The target is a response regulator from Bacilli, with the sequence: MIKTAICDDIPQMADAVEELLIQYNQKLFEASVFYYPQNLIRHMKKTEFDLFILDIEFPNTTGIDLAEVIRKNNLNVPIIFLTNYREYMEDVFKVQTFDYIIKPVTKENFFPVLDRVLRYLDVGEERFIFSYNKKSYSLKLNELVYFEKNRRQVIIHTLNEVYVSNMSTTTILSELNDCFVQVHTSFIVNVKYIKEIGNNFLILKKDNNNSIEVPISRKYKETARDKILMKLRDIV

The starting binder is a nanobody, numbered sequentially along its chain: QLQLVESGGGLVQAGGSMRLSCAASGSISALSMGWHRQAPGKQRELVAAISIRATRYDDSVKGRFTISRDNTKNTVYLQMNSLKVEDTAVYYCARVIMLTGEASYWGQGTQVTVSS

The two are predicted to dock like this:
Amino acid sequence: MIKTAICDDIPQMADAVEELLIQYNQKLFEASVFYYPQNLIRHMKKTEFDLFILDIEFPNTTGIDLAEVIRKNNLNVPIIFLTNYREYMEDVFKVQTFDYIIKPVTKENFFPVLDRVLRYLDVGEERFIFSYNKKSYSLKLNELVYFEKNRRQVIIHTLNEVYVSNMSTTTILSELNDCFVQVHTSFIVNVKYIKEIGNNFLILKKDNNNSIEVPISRKYKETARDKILMKLRDIV
Amino acid sequence: QLQLVESGGGLVQAGGSMRLSCAASGSISALSMGWHRQAPGKQRELVAAISIRATRYDDSVKGRFTISRDNTKNTVYLQMNSLKVEDTAVYYCARVIMLTGEASYWGQGTQVTVSS
């Protein structure tokens, strides 16, 4: 189930959004309704949400303020703004908004956005499966940052942990989707985490405090750059 | 990146009035914005903040200062009345996240000096 936070200080609006989620699919979304942004922030310490649906206007803050708090610890979670006002469109782009819907929220304007959310989240549900020391692992592709090959071993760098396995480059690539690009004989990177593309290197960033430089070899330079740019266009 | 430029500071006698302006390089209509000040030898402190609908003031300026904004001009104002010598400081405009109190995109500051 997709854990969904709805934050709107008008209860009737929050209930209407929740009803539309149920109409879309009775079993797909687990919705939590918050009338106050501070209550959502407090709850986020205990719960990781997969989707945020936020109003922009609150009595003592803004939905943009709230989205900036969310983005400090979750750069990629989809955030949808619902509002009566077109004048906020420029501001919502600044917080990497997934979509922006002018009220009233209807099946016609909301369901296509939910279709896109599902496609976005389904890309994140693909798994990388490997074994090491007689244990089997299943990791989400969207949590894999990069692979570092060292002879027969691969070091699998994720958001949270580092794993080791004995896998060939060919086998590794066969378990990945097209968001992963080989940029060096020893490096395969997830395009999602690329923050800077240099002439002979990439900068990968997991969060605000962790970045790593990955080289681009001459062999991969042109095809890797073209593939990275094409994939960024498709994701965005 | 949002850029903020303060203006309107200067010298004023105690009891007088002054209006500060903060011009933003882009839209601020859905942002919470604030004025901070830093007196000599002291830390920078929030004086007033404005969200879409609400304002907040430090107790030392309530009833004397008014924060406002004109979103069509991307500008935030601080109207300061009944000025006191204690109000002498460099005044800074900033983007403020009301939920956390964090401030960013600081302007260069404008000096306000209140003489007795």

All structures and binding changes described here are computational predictions, not experimental observations.

What happens when the starting binder takes Ser27→Ile in CDR1 together with Ile52→Lys and Ala54→Ser in CDR2?

Prediction: The variant is expected to bind much more weakly, so the starting design remains the baseline. There, binder Ser27 hydrogen-bonds to target Asp91 and Lys94, Ile52 rests against target Ile56, Glu57, Thr62 and Tyr88, and Ala54 only grazes the surface. The variant cannot be placed reliably on the target. Losing a hydroxyl at 27 or putting a charge into the packed site at 52 could be responsible, but neither is tested alone.

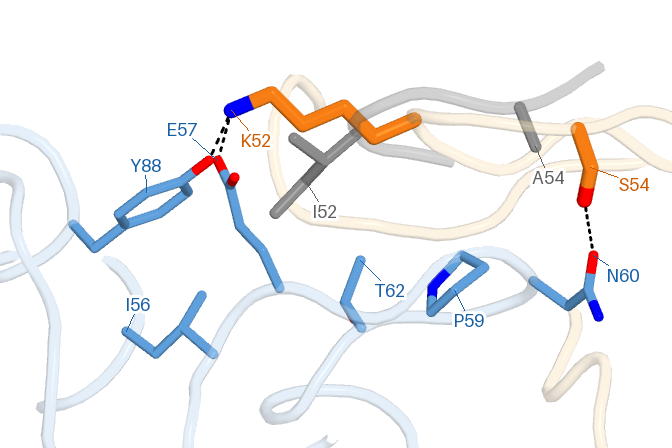
Ile52→Lys and Ala54→Ser, with old side chains in gray, new ones in orange and target residues, including Glu57, Thr62 and Tyr88, in blue. Throughout, dashed lines are the polar contacts of just the one model drawn; the text follows the consensus of the predictions, so the two can differ.

How does Ser29→Ile in CDR1 compare with the baseline?

Prediction: It is a better predicted binder and becomes the baseline. Binder Ser29 hydrogen-bonds to target Asp91 and the backbone of Glu87 while touching Tyr88. Isoleucine lies against both Glu87 and Tyr88 and holds Asp91 through a backbone hydrogen bond, so added nonpolar contact seems to outweigh the lost hydroxyl. Elsewhere, binder Leu2, Leu31 and Ser104 gain contacts with target Lys94, Asp91 and Glu68, respectively, though Ile52 leaves target Ile56.

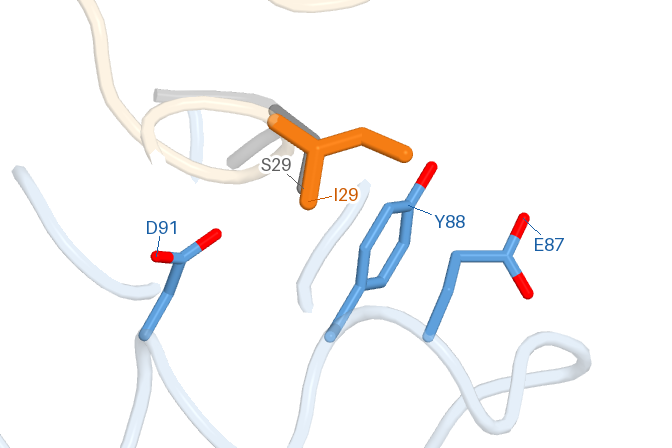
Ser29→Ile beside target Glu87, Tyr88 and Asp91.

What does Leu31→Val in CDR1 do?

Prediction: This variant is predicted to bind far more weakly and is dropped. Binder Leu31 reaches target Ile64, Asp91 and Lys94, whereas the shorter valine reaches only Ile64. The backbone hydrogen bonds from binder Ile29 and Ala30 to Asp91 also disappear, which suggests that leucine helps seat the loop in this baseline.

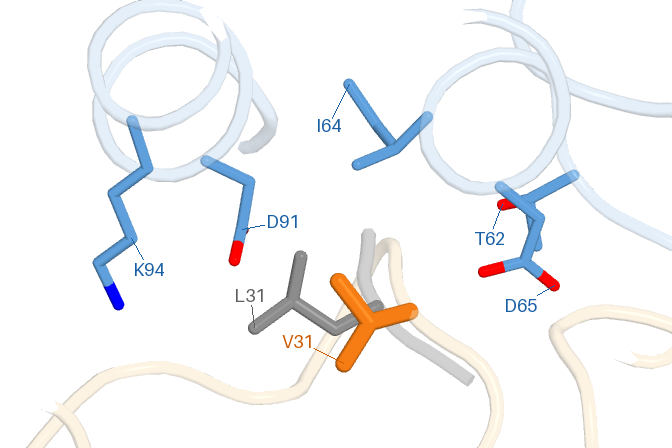
Leu31→Val with target Ile64, Asp91 and Lys94.

How does the binder respond to Leu99→Asp in CDR3?

Prediction: It comes out far behind in the prediction, and leucine stays. Binder Leu99 nestles against target Pro37, Gln38 and Thr61, while the aspartate variant has no dependable bound model. A short, charged side chain is costly to remove from water and probably cannot replace that nonpolar packing.

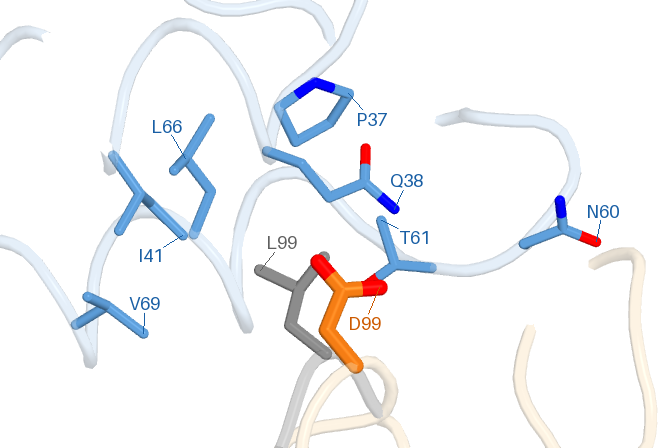
Leu99→Asp, overlaid on the baseline's pose, near target Pro37, Gln38, Ile41 and Thr61.

What follows from combining Leu31→Val in CDR1 with Arg95→Trp and Glu102→Asp in CDR3?

Prediction: Computed binding is about the same, and the baseline is unchanged. Binder Arg95 forms salt bridges with target Asp65 and Glu68. Tryptophan instead hydrogen-bonds to Asp65 and spreads its ring over target Ile64, Glu68 and Lys94. Binder Val31 again touches only Ile64, and Asp102 preserves the salt bridge to target Lys72. Since valine alone is so costly, tryptophan may be compensating, in part by covering Lys94.

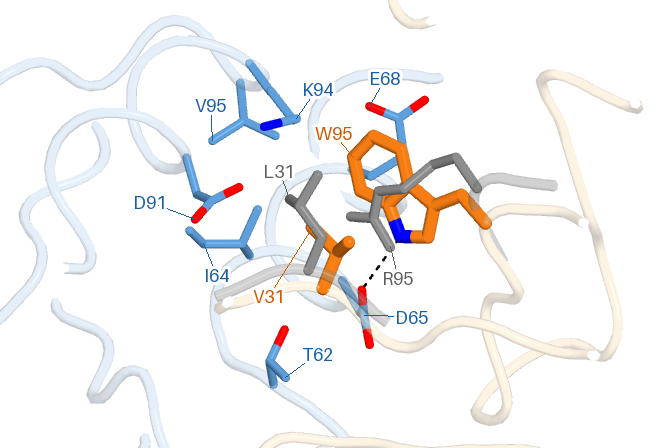
Arg95→Trp and Leu31→Val among target Ile64, Asp65, Glu68 and Lys94.

What is the effect of Ser104→Arg in CDR3?

Prediction: The result is a much poorer predicted binder, which is not kept. The hydrogen bond from binder Ser104 to target Glu68 becomes a salt bridge, which looks attractive in isolation. However, binder Leu2 loses target Lys94, and Ile29 and Leu31 lose their contacts with target Asp91. The long arginine may shift the binder enough to loosen CDR1.

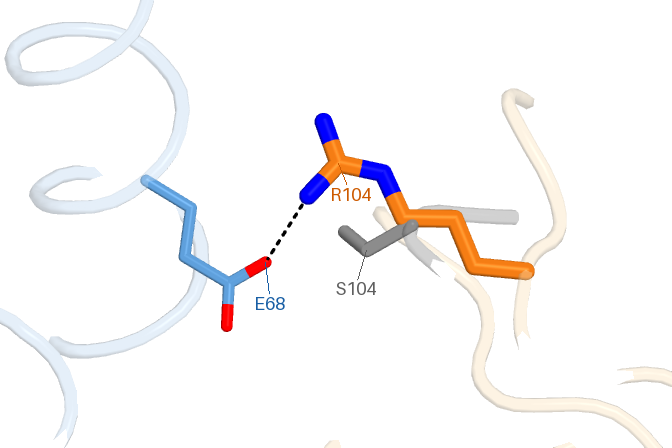
Ser104→Arg next to target Glu68.

How does a variant with Leu31→Val in CDR1 plus Arg95→Trp and Thr100→Ile in CDR3 fare?

Prediction: It is predicted to bind more tightly, and all three substitutions enter the baseline. Binder Val31 and Trp95 repeat their earlier contacts, with the ring covering target Ile64, Glu68 and Lys94. Binder Thr100 has no stable partner, but isoleucine meets target Val69 and Lys72, whose side chains both offer hydrocarbon surface. That packing plausibly explains the gain, although this variant also differs from the earlier tryptophan variant in retaining Glu102.

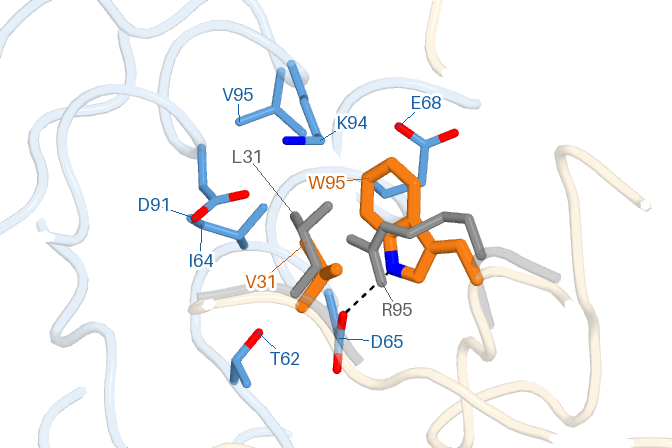
Arg95→Trp and Leu31→Val with target Ile64, Asp65, Glu68, Asp91 and Lys94.

What if the binder takes Val31→Tyr in CDR1, Arg53→Lys in CDR2 and Trp95→Arg in CDR3?

Prediction: Modelled binding is far weaker, so the baseline stands. Binder Tyr31 touches only target Ile64 despite its size. Arg95 regains its salt bridges but gives up the tryptophan's packing. Lys53 merely brushes target Glu57 and Pro59, where arginine forms salt bridges with target Asp9 and Glu57. Binder Ser27 also loses its hold on target Glu90, Asp91 and Lys94. The cost cannot be assigned to any single substitution.

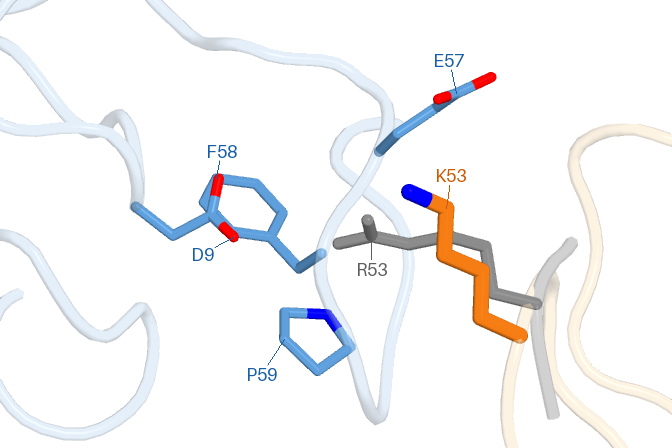
Arg53→Lys near target Asp9, Glu57, Phe58 and Pro59.

Where do Ser27→Tyr in CDR1 and Ser51→Thr and Arg53→His in CDR2 leave the design?

Prediction: They leave it far behind in the prediction and are discarded. No reliable complex emerges, so the explanation rests on the baseline. Tyrosine may be too large for the spot where binder Ser27 hydrogen-bonds to target Asp91. Histidine, shorter than arginine and mostly neutral, is unlikely to keep the salt bridges to target Asp9 and Glu57. Binder Ser51 has little contact to lose.

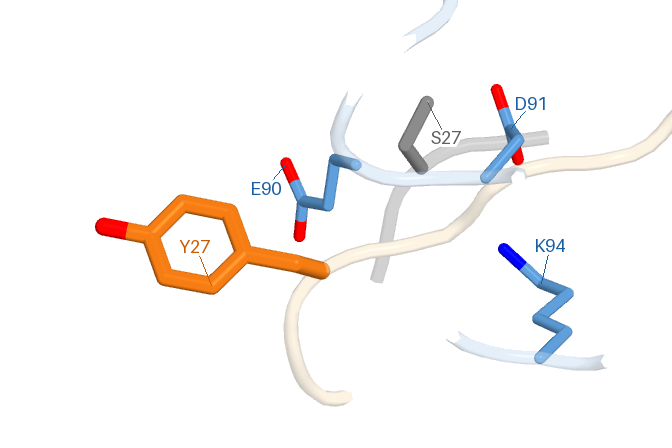
Ser27→Tyr, overlaid on the baseline's pose, beside target Glu90, Asp91 and Lys94.

What comes of Arg53→Ser in CDR2 with Trp95→Tyr and Ile100→Val in CDR3?

Prediction: This is a far poorer predicted binder, and the baseline holds. Its position on the target is uncertain, but each substitution shrinks a side chain that makes contact. Serine removes the charge facing target Asp9 and Glu57, tyrosine offers a smaller ring to target Ile64 and Lys94, and valine has less reach toward target Val69 and Lys72. Any or all of these could contribute.

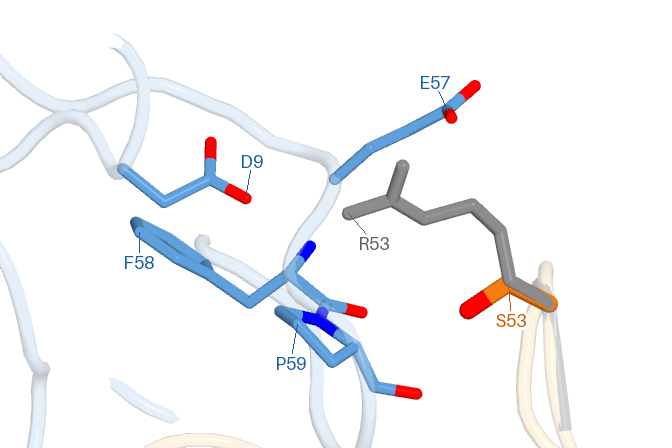
Arg53→Ser, overlaid on the baseline's pose, with target Asp9, Glu57, Phe58 and Pro59.

How do Ser51→Val in CDR2 and Ile97→Asn and Glu102→Thr in CDR3 affect binding?

Prediction: The variant is predicted to bind more weakly and is set aside. Binder Val51 makes firmer contact with target Thr61. Where binder Ile97 leans on target Asp65 and Glu68, asparagine hydrogen-bonds to Glu68 and the Asp65 backbone. Binder Thr102 loses the salt bridge to target Lys72. The new contacts apparently do not repay the loss of nonpolar surface, a charge pair, and hydrogen bonds from binder Ser32 and Trp95 to Asp65.

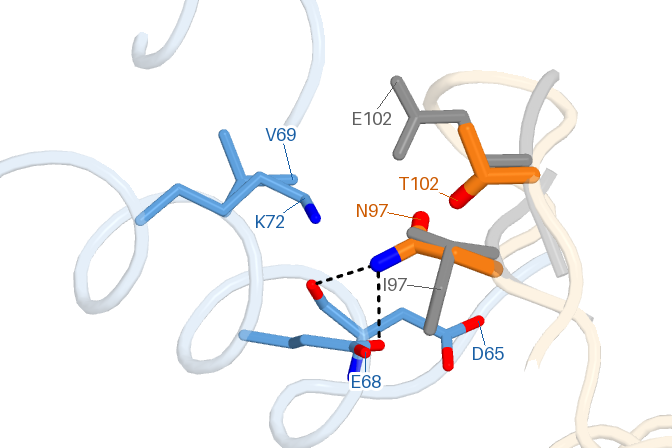
Ile97→Asn and Glu102→Thr along target Asp65, Glu68, Val69 and Lys72.

What happens when three CDR2 neighbours change through Ser51→Gln, Ile52→Tyr and Arg53→Tyr?

Prediction: Binding is expected to be much weaker, and none is carried forward. The variant finds no convincing placement. In the baseline, binder Ile52 fits against target Glu57, Thr62 and Tyr88, and Arg53 pairs with nearby acidic groups. Glutamine and two aromatic rings may crowd this region, and the positive charge at 53 is gone as well.

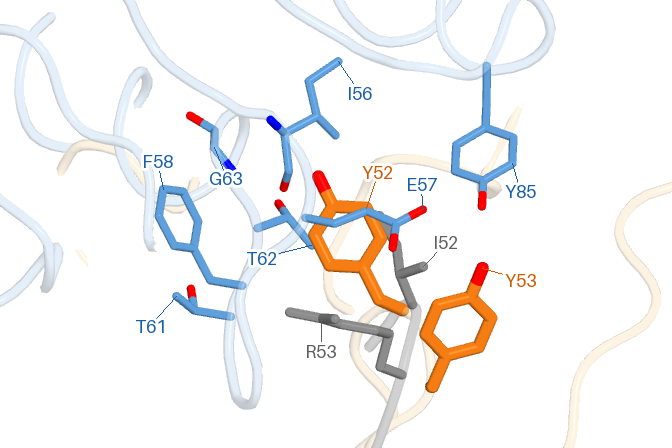
Arg53→Tyr and Ile52→Tyr, overlaid on the baseline's pose, near target Ile56, Glu57, Phe58 and Thr62.

How does the baseline compare with a variant carrying Arg53→Lys and Arg56→Lys in CDR2 and Gly101→Asn in CDR3?

Prediction: The variant comes out ahead in the prediction and becomes the baseline. Here, unlike in the earlier Lys53 variant, lysine keeps the salt bridge to target Glu57 and contact with Pro59, though it lacks arginine's contacts with target Asp9 and Phe58. Binder positions 56 and 101 have no lasting partner before or after. The contacts do not explain the gain, but lysine is evidently acceptable at 53 in this setting.

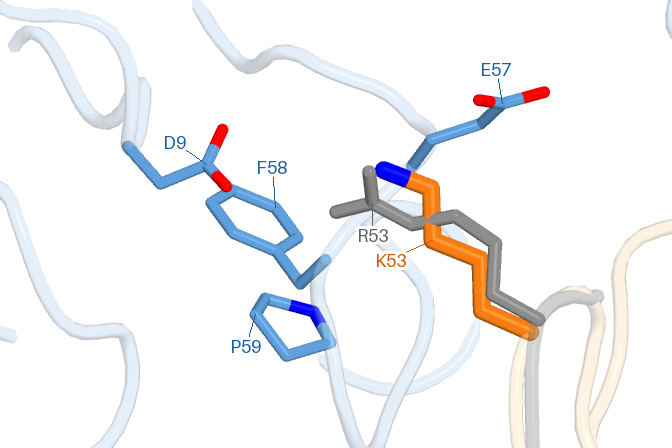
Arg53→Lys facing target Asp9, Glu57, Phe58 and Pro59.

What does Thr55→Lys in CDR2 do?

Prediction: The variant is about level with the baseline in predicted binding and is not adopted. Neither threonine nor lysine at binder position 55 steadily engages the target, so the added charge presumably has nothing to pair with.

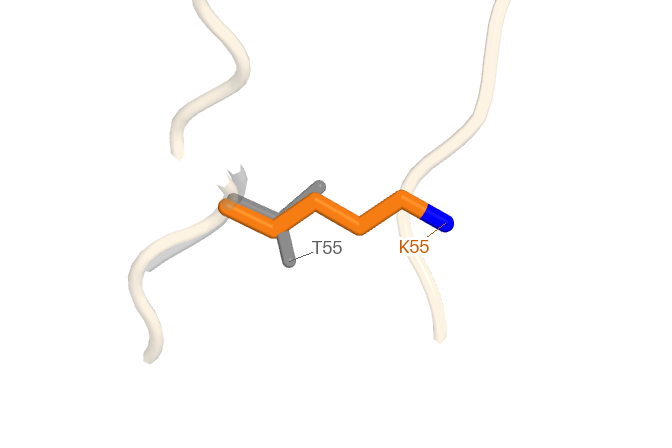
Thr55→Lys, with no target residue close enough to be drawn.

How does the binder fare with Ile97→Thr in CDR3?

Prediction: It is predicted to bind far more weakly, so isoleucine stays. Binder Ile97 presses against target Asp65 and Glu68, while the smaller, more polar threonine hardly reaches them or Val69. Together with the asparagine variant, this suggests that the position needs nonpolar bulk. Even acidic residues have carbon atoms to pack against.

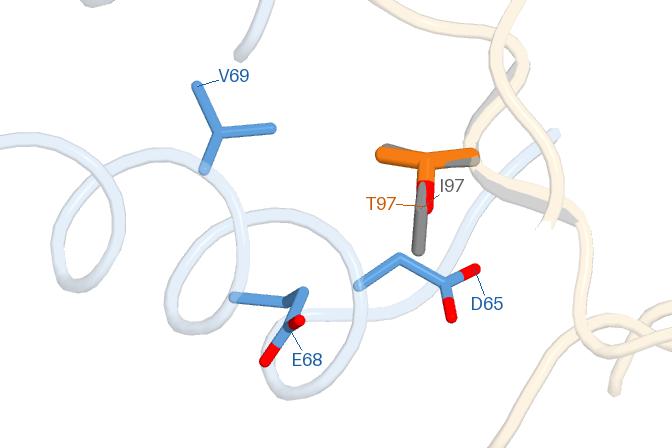
Ile97→Thr beside target Asp65, Glu68 and Val69.

What is the effect of Glu102→Asp alone in CDR3?

Prediction: Predicted binding is essentially unchanged, and the baseline keeps glutamate. Both acids form a salt bridge with target Lys72, so charge seems to matter more than length. This also supports Thr100→Ile as the main difference between the two variants that introduce Trp95.

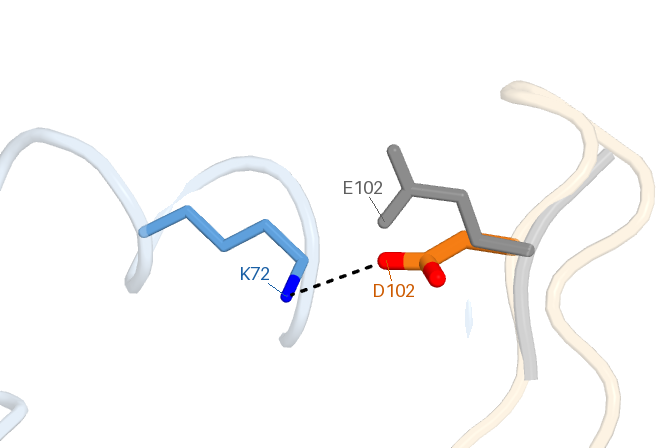
Glu102→Asp with target Lys72, the baseline binder overlaid on the variant's pose.

The best design overall carries Ser29→Ile, Leu31→Val, Arg53→Lys, Arg56→Lys, Arg95→Trp, Thr100→Ile and Gly101→Asn. It is predicted to bind far more tightly than the starting nanobody, and its interface is modelled with confidence.

Its sequence is: QLQLVESGGGLVQAGGSMRLSCAASGSIIAVSMGWHRQAPGKQRELVAAISIKATKYDDSVKGRFTISRDNTKNTVYLQMNSLKVEDTAVYYCAWVIMLINEASYWGQGTQVTVSS

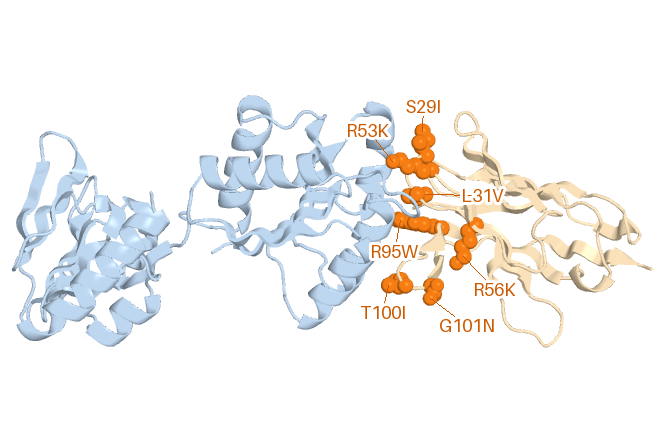
The whole final complex, with the target in pale blue, the binder in pale orange and side chains that differ from the start as orange spheres.

Against this target, the predictions favor broad nonpolar packing supported by well-placed polar contacts. In CDR1, that means isoleucine at binder position 29 against target Tyr88, with Ser27, Ile29 and Ala30 hydrogen-bonding to target Asp91, and Ser32 to target Asp65. Position 31 favors leucine over valine alongside Arg95, and valine does well only in variants that also carry Trp95.

In CDR2, the predictions favor keeping binder Ile52 against target Thr62 and Tyr88, and arginine or lysine at 53 facing target Glu57, although the evidence comes from combined substitutions. In CDR3, they favor Trp95 across target Ile64, Glu68 and Lys94, Ile97 against target Asp65 and Glu68, Leu99 in the patch around target Pro37, Ile41 and Leu66, and Ile100 on target Val69 and Lys72. Either acidic residue at binder position 102 can pair with that lysine.

The predictions argue against smaller polar or charged side chains at binder positions 97 and 99, against arginine at 104 and, less certainly, against added bulk at 27 or 52. A new salt bridge or hydrogen bond is not enough by itself, particularly when packing or the hold of CDR1 on target Asp91 is lost along with it.